# Editing a nanobody against a Lactobacillus intestinalis protein

The starting design was a 117-residue nanobody (VHH) directed at a maltose acetyltransferase domain-containing protein from Lactobacillus intestinalis, possibly a single domain of it. All structures and changes in binding were computed, and none was measured.

Target sequence: MDSDLEKMLAGQPHNPASPVLSQMSQLAHRLCRDYSLHTETDKVERDAILDKLFPDHKDGIHVQGPVNVDYGKFTHIGKEFFANFNFTVLDGASVTIGDNVCVGLM

Starting nanobody: DVQLVESGGGVVQPGGSLRLSCVASGYSSDIFFAGWYRQAPGKEREKVAHIVGETYIRYADSAKGRFTISRDESKNTVYLQMNSLRPEDTAAYYCRAELLTDYDDYWGQGTLVTVSS

Numbering runs sequentially along each chain, not by an antibody scheme. The binder's CDR3 lay against the target's helices, with Y103 resting on target L27, A28 and L31, while its backbone hydrogen-bonded to target K73. In CDR1, F32 and F33 covered target P55. In CDR2, H50, V52 and R58 surrounded target D56, and Y56 reached the target's strand residue H76. This was the first working design.

## H50K

The H50K variant was assessed first, and its predicted binding was weaker than that of the working design. CDR2's H50 had touched and hydrogen-bonded to target D56. Lysine might seem a natural partner for aspartate, but the variant could not be placed reliably on the target. Histidine's compact shape may have mattered more than charge.

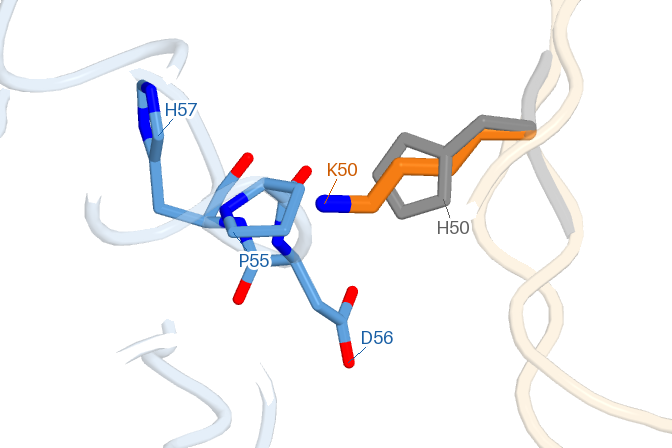
H50K near target P55 and D56, with the variant laid onto the earlier pose (old side chain gray, new one orange, target residues blue). Here and below, any dashes link polar atoms that lie close in one sampled model; the discussion ignores those that don't recur across predictions.

## H50Y and V52K

The variant with H50Y and V52K was built from the working design and was predicted to be the weaker binder. Both original CDR2 residues had contacted target D56, and no trustworthy pose emerged without them. Two larger side chains may have crowded that spot, though neither could be blamed alone.

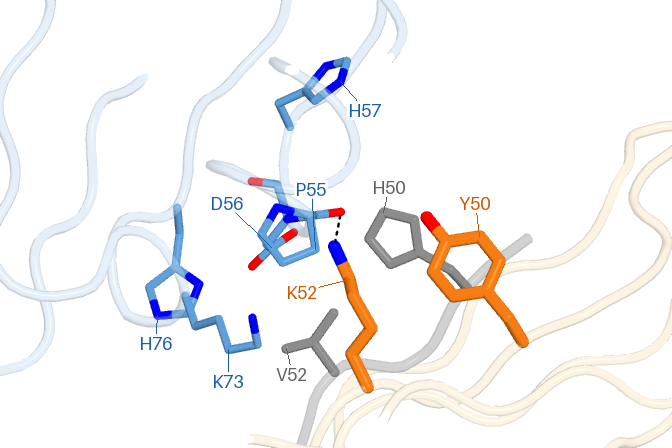
H50Y and V52K near target P55, D56 and H57.

## F33R and Y103F

With F33R and Y103F included, the binder was expected to underperform the working design. F33 had rested on target P55, and Y103 had hydrogen-bonded to the backbone of target Y71. The edits put a charge where a ring had met proline and removed the tyrosine hydroxyl. Either could have been costly, but the pose was too uncertain to tell.

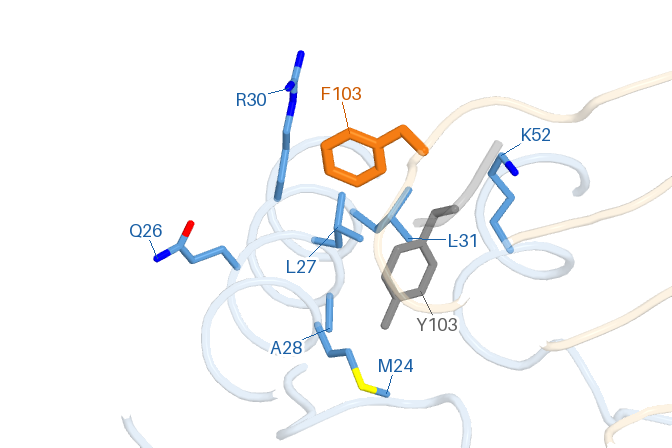
Y103F near target M24, L27, A28 and L31.

## Y103K

The Y103K variant was predicted to bind less tightly than the working design. The CDR3 tyrosine had lain against target L27, A28, L31 and K73, and lysine gave no dependable pose. A positive charge probably suited neither the greasy helix face nor the neighboring target lysine.

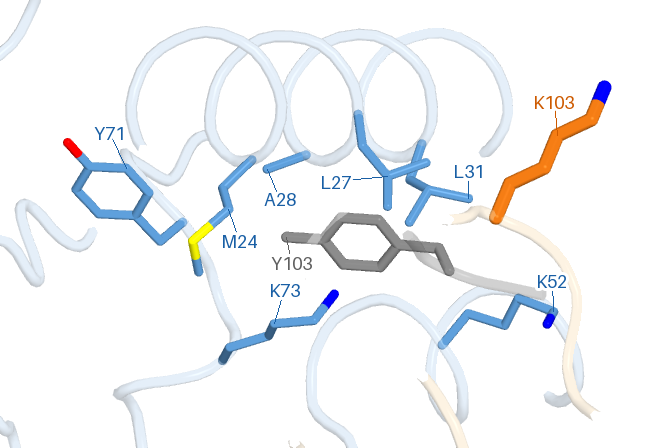
Y103K near target L27, L31, Y71 and K73.

## T101A and Y103S

Engineering in T101A and Y103S gave the target a looser predicted partner. In CDR3, T101 had touched target M24 and Y103 had covered the adjoining helix surface. The variant's placement was unresolved, but shrinking both side chains plausibly left that surface exposed. The starting design remained the working design.

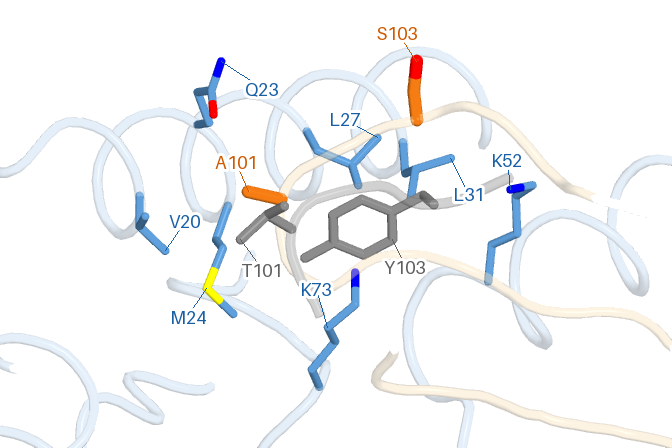
T101A and Y103S near target M24, L27 and L31.

## F33Y and D102Y

Next came the variant with F33Y and D102Y, whose predicted binding was stronger than that of the working design. Y33 rested on target P55 just as phenylalanine had. D102 had made a backbone hydrogen bond to target K73, whereas Y102 only grazed target L27.

Elsewhere, binder V52, Y56 and L100 gained contact with target P55, D56 and M24, respectively. Binder L99 lost its backbone bond to target K73, and T101 and Y103 lost touch with target M24 and A28. These mixed shifts did not clearly explain the gain. Both edits were carried forward.

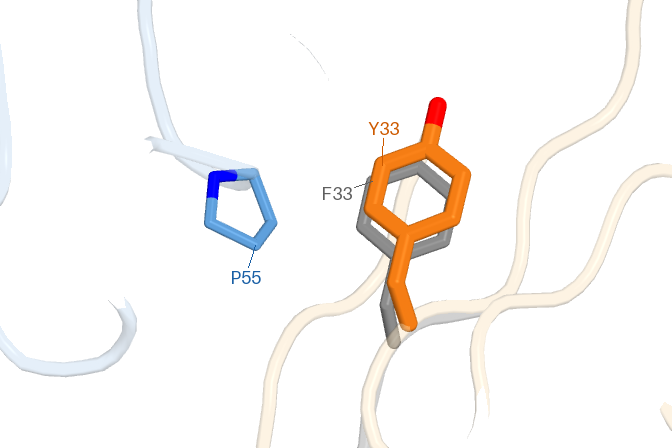
F33Y beside target P55.

## T101Y

The T101Y variant, built from the new working design, was predicted to be much the stronger binder. Threonine had by then touched only target Q23. Tyrosine reached target D2 and V20, hydrogen-bonded to the backbone of D2 and used its own backbone to bond to Q23. Its long ring apparently bridged to the target's N-terminus, offering both nonpolar surface and a polar tip.

Binder E98 also gained a salt bridge with target K73, L99 recovered its backbone bond there, and framework K47 bonded to the backbone of target H57. Some contacts at binder V52, R58 and L100 lapsed. T101Y joined the working design.

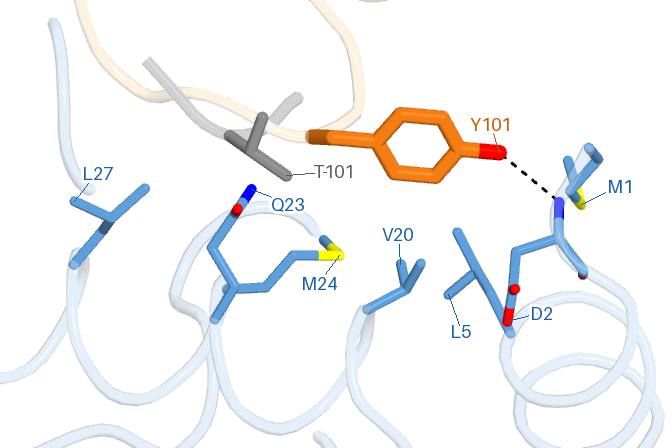
T101Y near target D2, L5, V20 and Q23.

## Y103D and D105N

With Y103D and D105N included, the binder was expected to fall far short of the working design. Y103 had by now spanned target M24, L27, A28, L31, Y71 and K73, while D105 lay against target K52. No reliable pose was found. A small acid on the hydrophobic patch was the likely problem, although removing the negative charge beside K52 may have contributed.

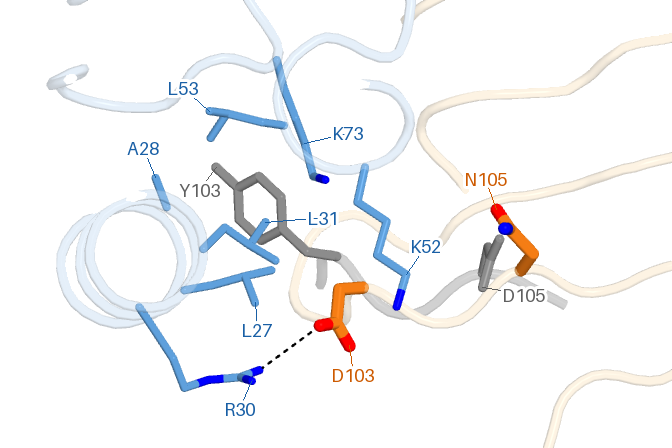
Y103D and D105N near target L27, L31, K52 and K73.

## Y33L and E98D

The variant with Y33L and E98D was predicted to bind less tightly than the working design. L33 still contacted target P55. In CDR3, however, E98 had touched target K52 and formed a salt bridge with K73, while D98 merely brushed target D51 and P55. Aspartate, one carbon shorter, seemed unable to reach K73. Binder V52 also lost target D56, and Y56 lost its hydrogen bond to target S94.

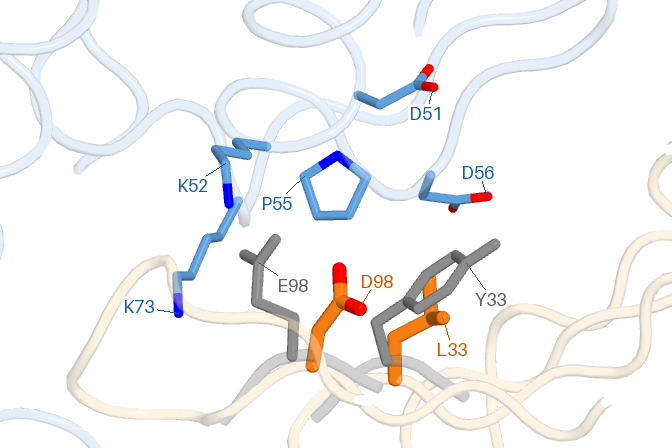
Y33L and E98D near target K52, P55 and K73.

## Y103Q

Engineering in Y103Q gave the target a far looser predicted partner. Glutamine kept target L27 and L31 but gave up M24, A28, K73 and Y71, including the hydrogen bond. Binder F32, K47 and E98 lost contacts too. Since this lone edit added no charge, it suggested that the broad tyrosine side chain itself anchored CDR3.

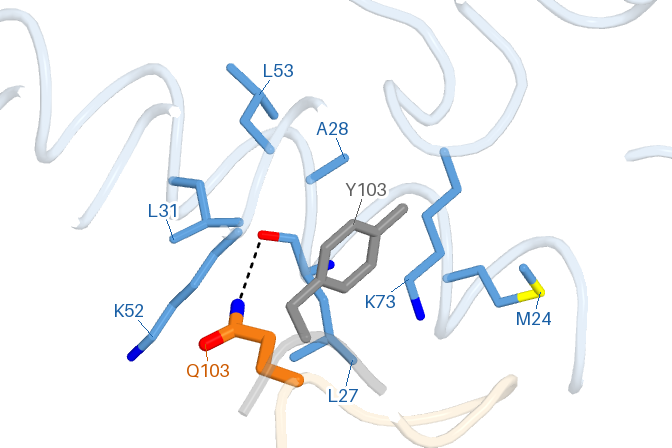
Y103Q near target M24, L27, A28 and L31.

## R58Y and E98W

For the variant with R58Y and E98W, predicted binding was weaker than that of the working design. CDR2's R58 had formed a salt bridge with target D56 but sat close to the like-charged target K58. Y58 instead lay against that lysine and hydrogen-bonded to target D59.

W98 touched target D51 and P55 but could not replace glutamate's salt bridge to K73. Binder R96 gained a salt bridge with target D51, while Y102 and Y103 lost touch with target Q23 and Y71. The lost ion pairs may have outweighed the new contacts, and neither edit was kept.

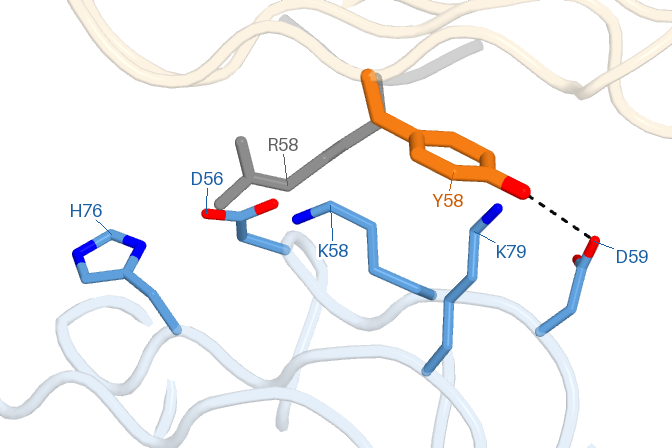
R58Y near target D56, K58 and D59.

## Y101V

The Y101V variant was built from the working design and was predicted to be the weaker binder by a wide margin. Y101 had contacted target D2, V20 and Q23, and valine left the pose undetermined. Valine is about the size of the original threonine, so reach probably counted for more here than hydrophobicity alone.

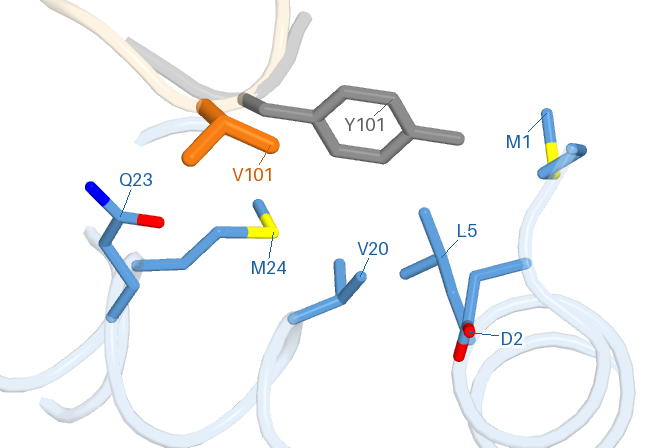
Y101V near target D2, V20 and Q23.

## F32Y and E98D

With F32Y and E98D included, the binder was expected to do far worse than the working design. F32 had nestled against target P55, K73 and F74. Y32 kept K73 but shifted to target L27 and K52, hydrogen-bonding to the latter's backbone. D98 formed its salt bridge with target K52 in place of K73.

Binder L100 lost its backbone bond to target K73, and Y102 and Y103 lost target Q23 and Y71. The new polar contacts seemed to come at the price of a disturbed CDR3.

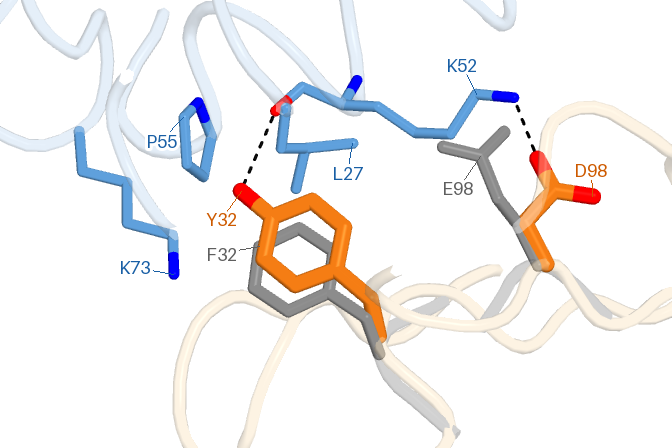
F32Y and E98D near target L27, K52, P55 and K73, with the old binder laid onto the new pose.

## Y56R and R58Y

The variant with Y56R and R58Y was predicted to bind more tightly than the working design. Y56 had touched target D56 and H76 and hydrogen-bonded to S94, whereas R56 touched and hydrogen-bonded to H76. Y58 gave up arginine's salt bridge with target D56, but lay along target K58, D59 and K79 and hydrogen-bonded to D59. Binder E98 also gained contact with target P55.

The swap may have helped by moving a positive charge away from target K58. R58Y had fared differently alongside E98W and was never tested alone, so the credit belonged to the pair. Both edits entered the working design.

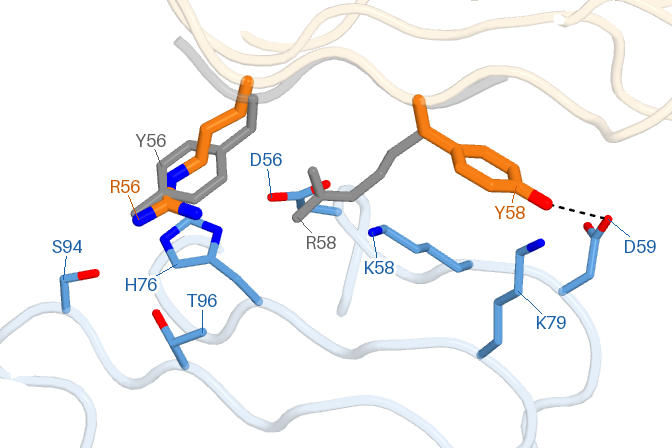
Y56R and R58Y near target K58, D59, H76 and K79.

## F32P and D105K

Engineering in F32P and D105K gave the target a much looser predicted partner. F32 had contacted target P55, K73 and F74, and D105 had adjoined target K52. Proline removed the aromatic ring and constrained CDR1, while lysine put a like charge near K52. Without a credible pose, both explanations remained guesses.

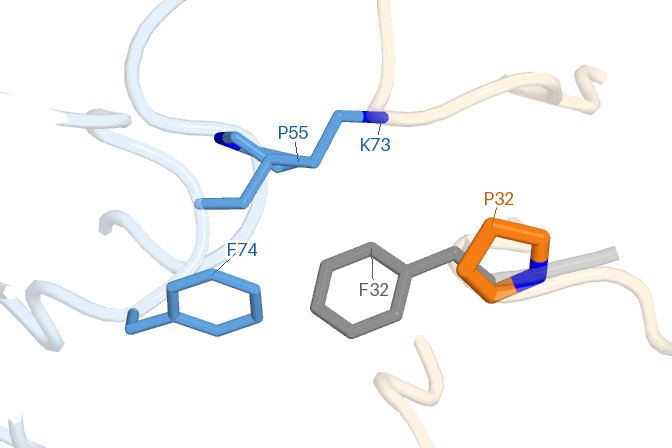
F32P near target P55, K73 and F74, with the variant laid onto the earlier pose.

## R56T and R96K

For the variant with R56T and R96K, predicted binding was far weaker than that of the working design. R56 had hydrogen-bonded to target H76, but T56 only skimmed target D56. CDR3's R96 had touched target D51 and bonded to its backbone, whereas K96 hardly reached it. Binder E98 also lost target K52. Both replacements probably lacked the reach of arginine's guanidinium group, and neither was kept.

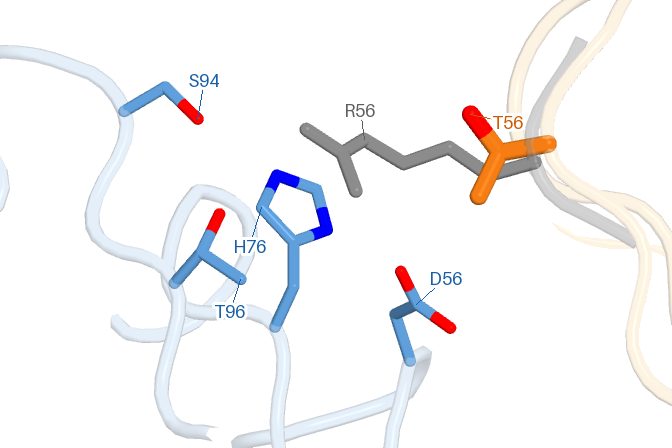
R56T near target D56, H76 and S94.

## The final design

The best design carried F33Y, Y56R, R58Y, T101Y and D102Y. It had a confidently modelled interface and was predicted to bind far more strongly than the start.

Final nanobody: DVQLVESGGGVVQPGGSLRLSCVASGYSSDIFYAGWYRQAPGKEREKVAHIVGETRIYYADSAKGRFTISRDESKNTVYLQMNSLRPEDTAAYYCRAELLYYYDDYWGQGTLVTVSS

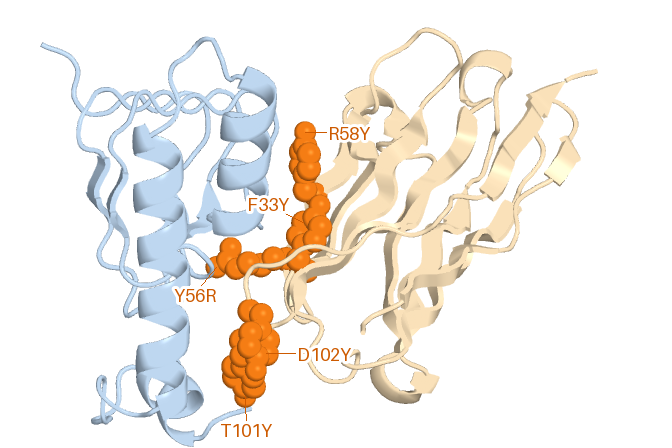
The final complex, with the target pale blue, the binder pale orange and the side chains that differ from the start as orange spheres.

## What the predictions favored

The clearest preference was for tyrosine at binder positions 101 and 103, each supported by single edits. Y101 reached the target's N-terminus and V20, while Y103 covered the helix face from M24 to L31 and bonded to the backbone of Y71. Around target K73, the predictions favored CDR3 backbone hydrogen bonds and a full-length glutamate at binder position 98.

Binder H50 was preferred beside target D56. Evidence from paired edits also favored binder F32 and Y33 over target P55, a small V52, R56 at target H76, Y58 along the target's K58 loop, R96 at target D51 and D105 beside target K52.

The changes to avoid were shrinking either anchoring tyrosine, putting charge on the hydrophobic helix face and shortening the side chains that reached polar partners. A new salt bridge or hydrogen bond did not ensure better predicted binding when established contacts were lost with it.